# Substitutions in a nanobody modelled against a bacterial methyltransferase

The target is a bacterial methylated-DNA--[protein]-cysteine S-methyltransferase.

Target sequence: MRLTASAHGLMRAEFCDEPREADGECIETKLLQQARKELTEYYAGLRTHFEIPLDLRGTEFQLEVWRELQLIPFGTTTTYGEIAKRLMIDNGARAVGVANGMNPVAVVVPCHRVVGQKNQITGYAGGIDRKTWLLKHECSTLV

Starting nanobody, numbered sequentially along the chain: EVQLVESGGGLVQAGGSLRLSCVASGITVSTSSLAWYRQPPGNERDWVATINPYQIVYADSVKGRFTVSRDNAKNTLYLQMNSLEPEDTATYYCWDHFNRIWGQGTLVTVSS

In silico complex, binder last:
């Protein structure tokens, strides 16, 4: 994963399908070190909650959706429609889905935990196979 | 039935190298979440490394010395251990995260 941080928090966590070399010297902040450690522990099945501070930037609606995502417990799922209902948006499931797909901080902001009705996996910025894997990983960690 | 069988353990001098194998059956290594753990004598099992289709992650204590790999055709997971130290002495286990199955382990002894 490629990580980007400000002085205040983690701004981006992106899946990398193509490797990129770092330009010049690689300078790793304490915030990036914490993010890498927590993601390592998550993938090892040793962490279920992230403590890394976030610096999320987007529209007011995007920020509301991303805050709702952070409330979804590890190893559980919710639906696009349920989030829209919690935000009091009539027929808002599609708009929630768009904002969910625009999540800048994959895994840490758990957009992969949002599914369609009857647990249908209909999309994910990192690919449907990866979303399926992440959900299985979280379920397996809790058992 | 999922089974994991470790091999390749033994006695090695400090500074030496050893390669462990974990042969899997009942799962496909290339799509699984697999890990190496180790249990030093008289201690709890410690996480060493995890491999899945998307990434490989290591504990800080082994990073740069140990390498995890897999051979999909042989359905086998490997642990290449370099620059071994007496503190690496342990029984090494293969772990299937999805099915929560342990192998029987293989003993590694590093002498000074």
């Amino acid at each position: 994963m490629r990580l980007t941080a400000s002085a205040h928090g983690l701004m981006r966590a992106e899946f990398c399908d193509e490797p990129r070399e770092a330009d010049g010297e690689c300078i790793e902040t304490k915030l990036l070190q914490q993010a890498r450690k927590e993601l390592t522990e998550y993938y090892a099945g040793l962490r279920t909650h992230f403590e890394i501070p976030l610096d999320l930037r987007g529209t007011e609606f995007q920020l509301e959706v991303w805050r709702e995502l952070q409330l979804i417990p590890f190893g559980t799922t919710t639906t696009y429609g349920e989030i829209a209902k919690r935000l009091m948006i009539d027929n808002g499931a599609r708009a929630v889905g768009v904002a969910n797909g625009m999540n800048p901080v994959a895994v840490v902001v758990p957009c992969h935990r949002v599914v369609g009705q009857k647990n249908q996996i209909t999309g994910y910025a990192g690919g449907i196979d990866r979303k399926t894997w992440l959900l299985k990983h979280e379920c397996s960690t809790l058992v | 039935e999922v089974q994991l069988v470790e091999s390749g353990g033994g006695l090695v001098q400090a500074g030496g190298s050893l390669r462990l194998s974990c042969v899997a059956s009942g799962i496909t290594v290339s799509t699984s979440s697999l890990a190496w753990y180790r249990q030093p004598p008289g201690n709890e099992r410690d996480w060493v490394a995890t491999i899945n289709p998307y990434q490989i992650v290591y504990a800080d204590s082994v990073k740069g010395r140990f390498t995890v790999s897999r051979d999909n055709a042989k359905n086998t997971l490997y642990l290449q251990m370099n620059s071994l130290e007496p503190e690496d002495t342990a029984t090494y286990y293969c772990w299937d995260h999805f099915n929560r199955i342990w192998g029987q382990g293989t003993l590694v002894t590093v002498s000074s």

All structures and outcomes described here are computed, and none has experimental confirmation.

## S32A+Q55F

The S32A+Q55F mutant has higher predicted affinity than the starting nanobody and becomes the working design. In the binder's CDR2, Gln55 rests against target Tyr43, whereas Phe55 also reaches Phe15 and Trp133, an aromatic cluster plausibly suited to a phenyl ring. Binder position 32, in CDR1, makes no lasting contact either way, although the edits are not tested separately.

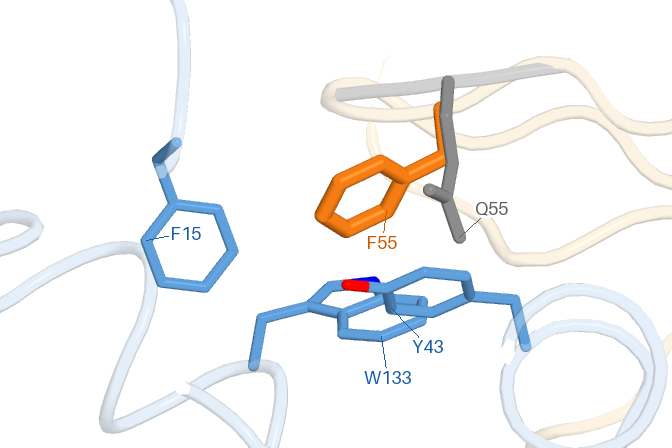
Q55F beside target Phe15, Tyr43 and Trp133, with the old side chain gray, the new one orange and target residues blue. Here and below, any dashes link polar atoms that lie close in one sampled model; a bond that most other predictions lack is treated as absent in the text.

## F55L+F98V

Compared with the working design, F55L+F98V produces much looser predicted binding. No reliable complex emerges. The edits remove the binder's Phe55 ring from the aromatic cluster and its CDR3 Phe98 ring from target Trp133 and Lys136, and either loss could matter.

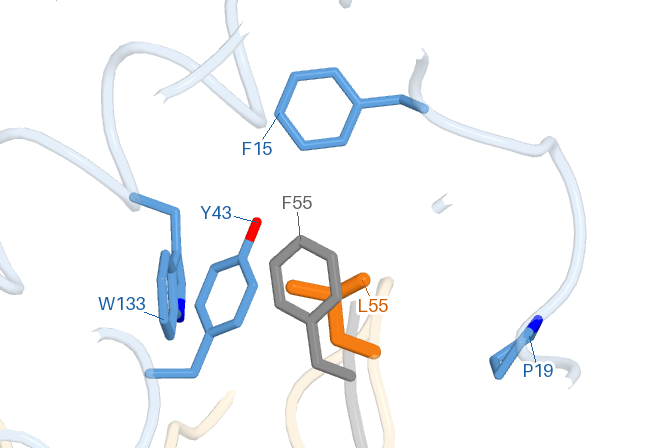
F55L with target Phe15, Pro19, Tyr43 and Trp133.

## Y54H+V57I

Taken as a pair, Y54H+V57I appears to disfavor binding strongly in the model, which finds no convincing placement. In the working design's CDR2, Tyr54 lies against target Asp129, Arg130 and Trp133, and Val57 against Thr40 and Tyr43. Histidine offers a smaller, more polar ring and isoleucine adds bulk, but their effects cannot be separated.

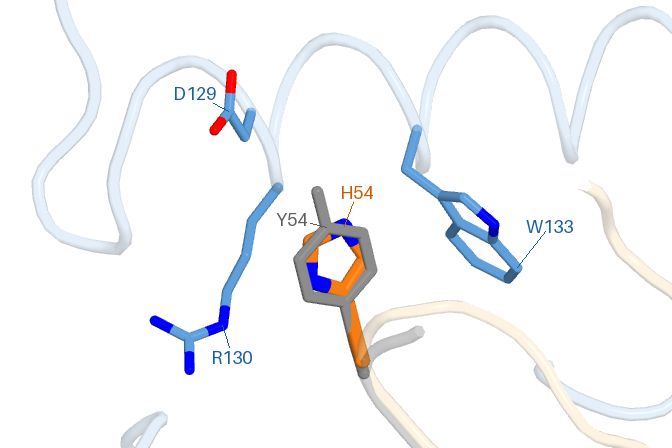
Y54H with target Asp129, Arg130 and Trp133.

## H97K

The H97K mutant is expected to bind far less avidly than the working design. The binder's CDR3 His97 sits against target Ser140 and Thr141, hydrogen bonding to Thr141 and the backbones of His137 and Thr141. With lysine the orientation becomes uncertain, perhaps because a long, flexible donor cannot reproduce that geometry in this setting.

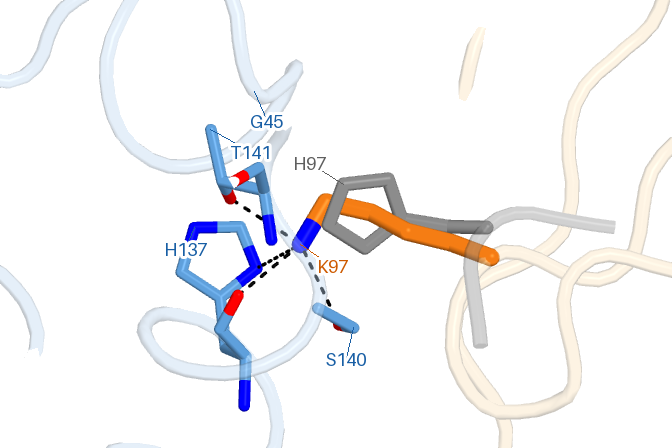
H97K with target Gly45, His137, Ser140 and Thr141.

## F98W+R100A

With F98W+R100A, the binder is predicted to hold the target much more loosely, and no dependable pose remains. Tryptophan enlarges the binder ring that meets target Trp133 and Lys136. Alanine removes the CDR3 Arg100 side chain, which hydrogen bonds to the backbones of target Ser140 and Val143. Crowding, lost bonds or both may be responsible.

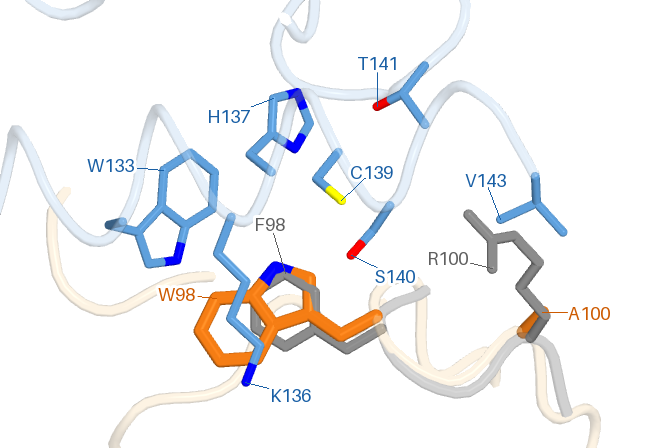
F98W+R100A with target Trp133, Lys136, His137, Cys139, Ser140, Thr141 and Val143.

## P53V+F98S

The binder with P53V+F98S falls far short of the working design in predicted binding and has no settled position. Its CDR2 Pro53 only grazes target Trp133 but may constrain the loop, while serine offers little of the nonpolar surface that Phe98 presents to target Trp133 and Lys136.

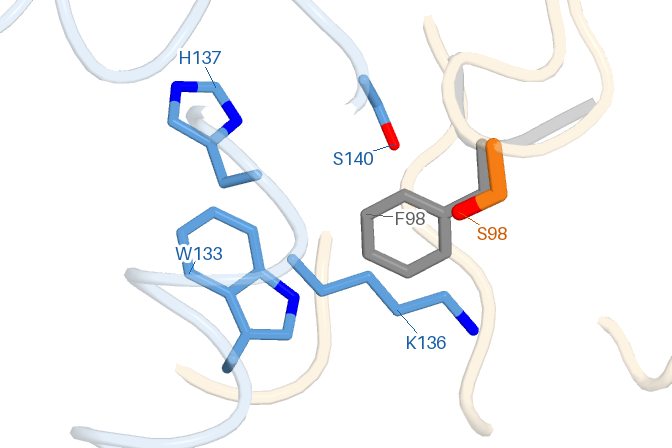
F98S, superimposed on the earlier design's pose, with target Trp133, Lys136, His137 and Ser140.

## T50G+Y54K

For T50G+Y54K, predicted affinity is far lower than for the working design, and the docking is unreliable. The binder's Thr50 only brushes target Tyr43 and Ala44, though glycine could loosen CDR2. Lysine at binder position 54 gives up the ring against target Trp133 and puts positive charge near both Asp129 and Arg130.

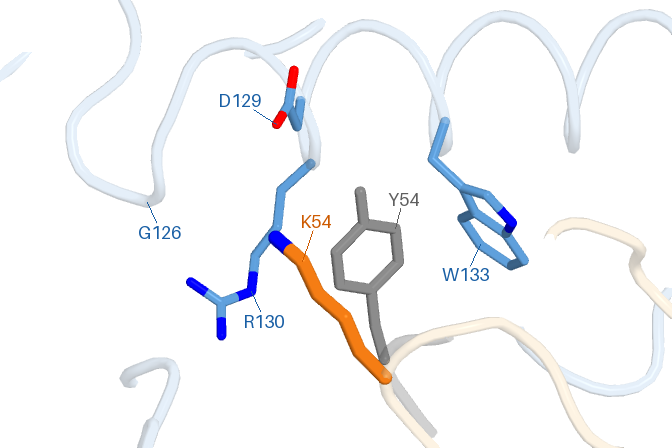
Y54K, superimposed on the earlier design's pose, with target Gly126, Asp129, Arg130 and Trp133.

## F55Y

Relative to the working design, F55Y produces tighter predicted binding and is carried forward. The binder's Tyr55 keeps the packing against target Phe15, Tyr43 and Trp133 and adds a hydrogen bond to Arg130. The new hydroxyl, finding a polar partner beside the aromatic cluster, is the likely source of the gain.

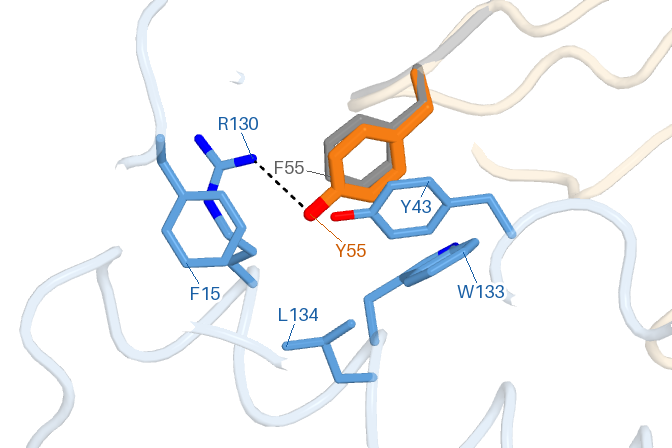
F55Y with target Phe15, Tyr43, Arg130, Trp133 and Leu134.

## P53L+H97K

Taken together, P53L+H97K appears to weaken modelled binding severely, leaving no credible pose. Leucine replaces the binder's rigid Pro53 at the edge of target Trp133, and lysine again displaces the histidine bonded to target His137 and Thr141. The result resembles that of H97K alone, so it says little about leucine.

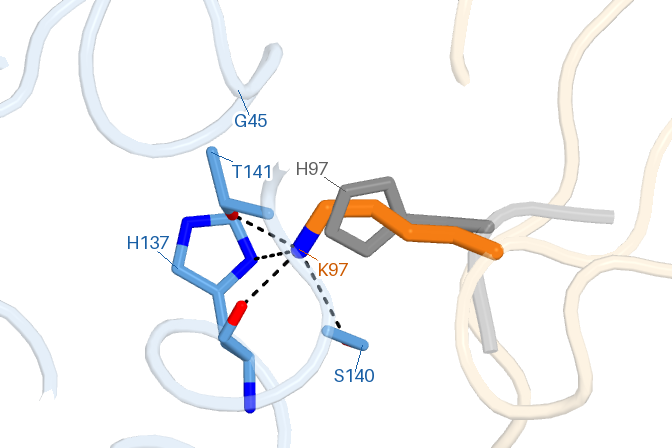
H97K with target Gly45, His137, Ser140 and Thr141.

## Y54F+H97K

The Y54F+H97K mutant is predicted to bind much less avidly than the working design. Its placement is again unresolved. Phenylalanine removes only the hydroxyl from the binder ring beside target Asp129, Arg130 and Trp133, so the earlier results make Lys97 the likelier cause, without proving it.

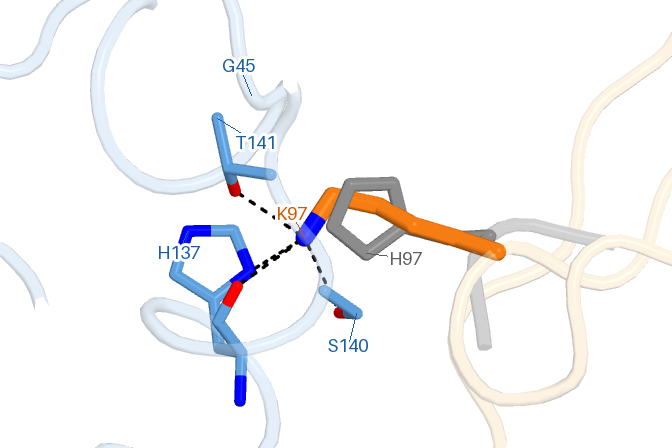
H97K beside target Gly45, His137, Ser140 and Thr141.

## Y55L+H97K

With Y55L+H97K, the binder is predicted to hold the target more tightly, and this mutant becomes the working design. The pose shifts. Binder Leu55 lies against target Thr40, Tyr43 and Ala44, giving up the tyrosine's contacts with Phe15, Trp133 and Arg130. Binder Lys97 packs against target Ser140 and Thr141 and hydrogen bonds to Thr141 and His137, including the latter's backbone.

Elsewhere, the binder's framework Trp47 leaves target Thr40, Ala44 and Leu46. Hydrogen bonds form from the binder's Thr31 backbone to target Trp133 and from its Asn52 to the target Tyr43 backbone, while its Pro53 settles against Trp133. Both new residues appeared earlier in poorly scoring mutants, which suggests that they depend on each other and on the shifted pose.

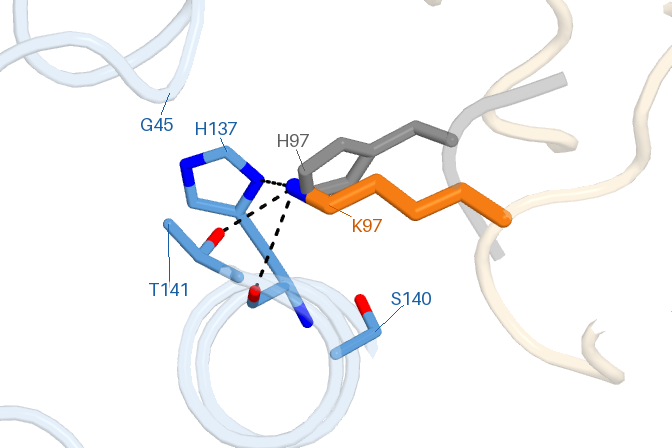
H97K among target Gly45, His137, Ser140 and Thr141.

## P53L

The binder with P53L underperforms the working design in predicted binding. Its Leu53 packs against target Trp133 just as proline does, so the contacts do not explain the decline. Proline's restraint of the CDR2 backbone is one possible reason.

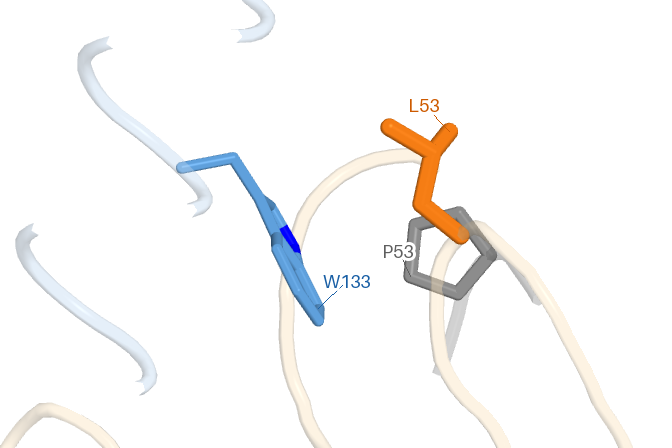
P53L with target Trp133.

## N52T+F98M

For N52T+F98M, computed affinity is far below that of the working design, with no trustworthy complex. The binder's Asn52 touches target Trp133 and bonds to the Tyr43 backbone, which the shorter threonine may not reach. Methionine is nonpolar but lacks the flat face that binder Phe98 now lays against target Trp133, Lys136 and His137.

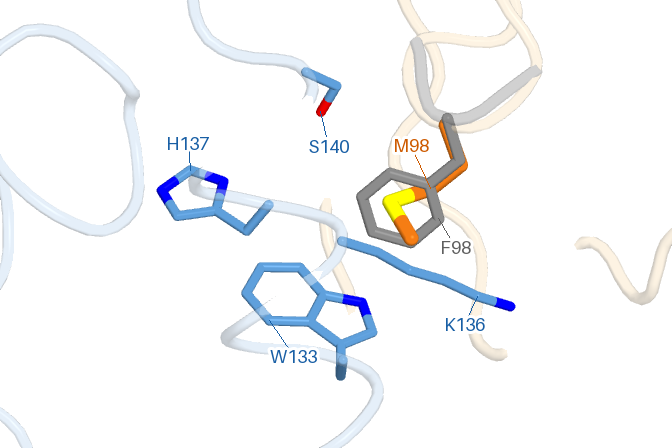
F98M, superimposed on the earlier design's pose, with target Trp133, Lys136, His137 and Ser140.

## P53D

Set against the working design, P53D produces much looser predicted binding. Binder Asp53 scarcely meets target Trp133, and the bond from the binder's Thr31 backbone to that residue disappears. New contacts of binder Trp47, Thr50 and Trp95 with target Leu46, Ala44 and Leu142, respectively, do not compensate. Aspartate probably loses both proline's rigidity and the nonpolar packing that leucine retains.

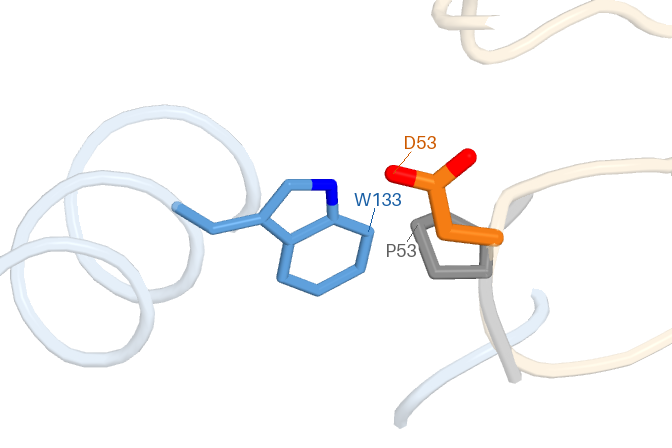
P53D with target Trp133.

## Y54F+V57R

Taken as a pair, Y54F+V57R appears to favor binding in the model, and both edits are kept. In the shifted pose, binder Tyr54 rests on target Tyr43 and Trp133. Phe54 also reaches Phe15, so a ring without a hydroxyl may fit this cluster better. Binder position 57 stays peripheral, with valine skimming target Ala44 and arginine skimming Ala44 and Leu46. The binder's Arg100 also gains a hydrogen bond to the target Cys139 backbone. Neither edit can be credited alone.

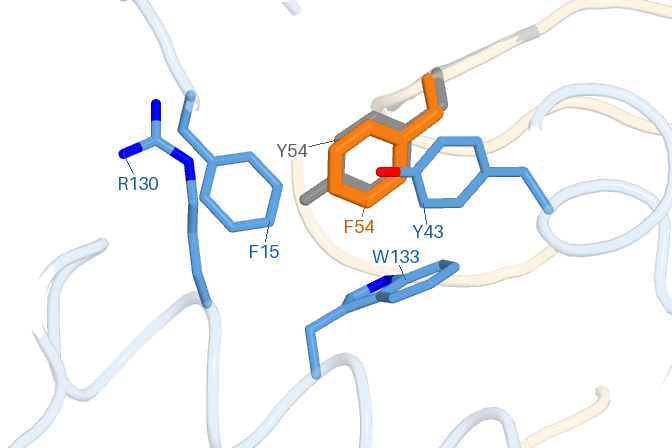
Y54F with target Phe15, Tyr43, Arg130 and Trp133.

## S33F

The S33F mutant is expected to bind more avidly than the working design and replaces it. In the binder's CDR1, Ser33 hardly reaches target Trp133, whereas Phe33 packs against Ala44, Trp133 and His137. The ring probably fills space between these helical residues that serine leaves open.

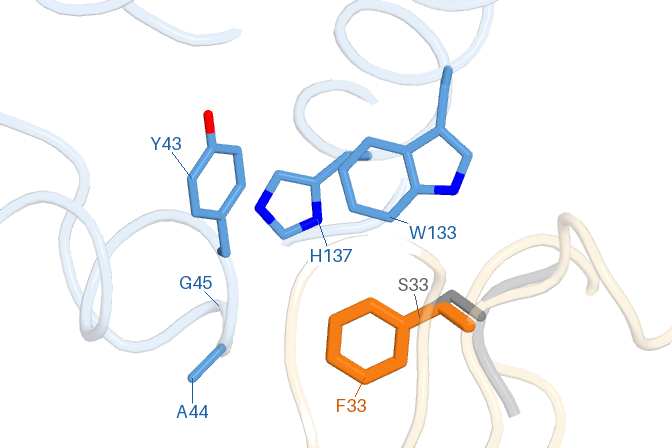
S33F with target Tyr43, Ala44, Gly45, Trp133 and His137.

## K97G

With K97G, the binder is predicted to hold the target far more loosely than the working design does. Its Lys97 hydrogen bonds to target His137, Ser140 and Thr141, while glycine retains only a glancing contact with Ser140. Binder Phe54 gains contact with target Arg130, and binder Arg100 bonds to the Ser140 backbone, but these apparently cannot replace the lost polar anchor.

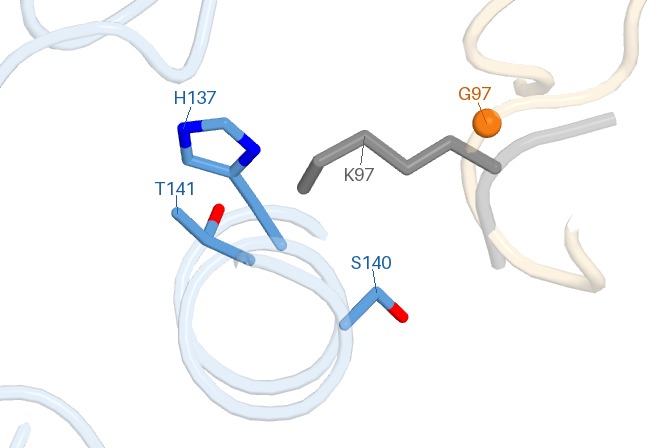
K97G with target His137, Ser140 and Thr141.

## The resulting design and what the target favors

The best design overall carries S32A+S33F+Y54F+Q55L+V57R+H97K relative to the start. Its predicted binding is far better than the starting nanobody's, and its interface is modelled with confidence.

Final sequence: EVQLVESGGGLVQAGGSLRLSCVASGITVSTAFLAWYRQPPGNERDWVATINPFLIRYADSVKGRFTVSRDNAKNTLYLQMNSLEPEDTATYYCWDKFNRIWGQGTLVTVSS

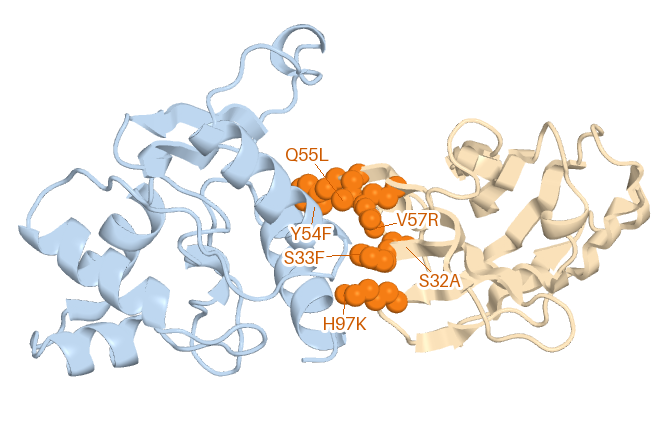
The whole final complex, with the target pale blue, the binder pale orange and side chains that differ from the start as orange spheres.

The predictions favor nonpolar, largely aromatic packing around target Trp133. Binder Phe33 spans Ala44, Trp133 and His137 of the target, Phe54 meets the Phe15, Tyr43 and Trp133 cluster, and Phe98 covers Trp133, Lys136 and His137. Binder Pro53 rests on the same tryptophan, and Leu55 covers target Thr40, Tyr43 and Ala44.

The target's stretch from His137 to Thr141 favors hydrogen-bonding side chains, supplied by binder Lys97 and Arg100. Further bonds link binder Asn52 to the target Tyr43 backbone and the binder Thr31 backbone to Trp133. Binder positions 55 and 97 are best chosen together, since the predictions support an aromatic residue with histidine in the original pose and leucine with lysine in the shifted one.

The predictions argue against replacing binder Pro53, especially with aspartate, against glycine at 97, and against Lys97 while position 55 remains aromatic. Every mutant that replaces Phe98, or puts histidine or lysine at 54, also fares badly, although each carries a second edit that may share the responsibility.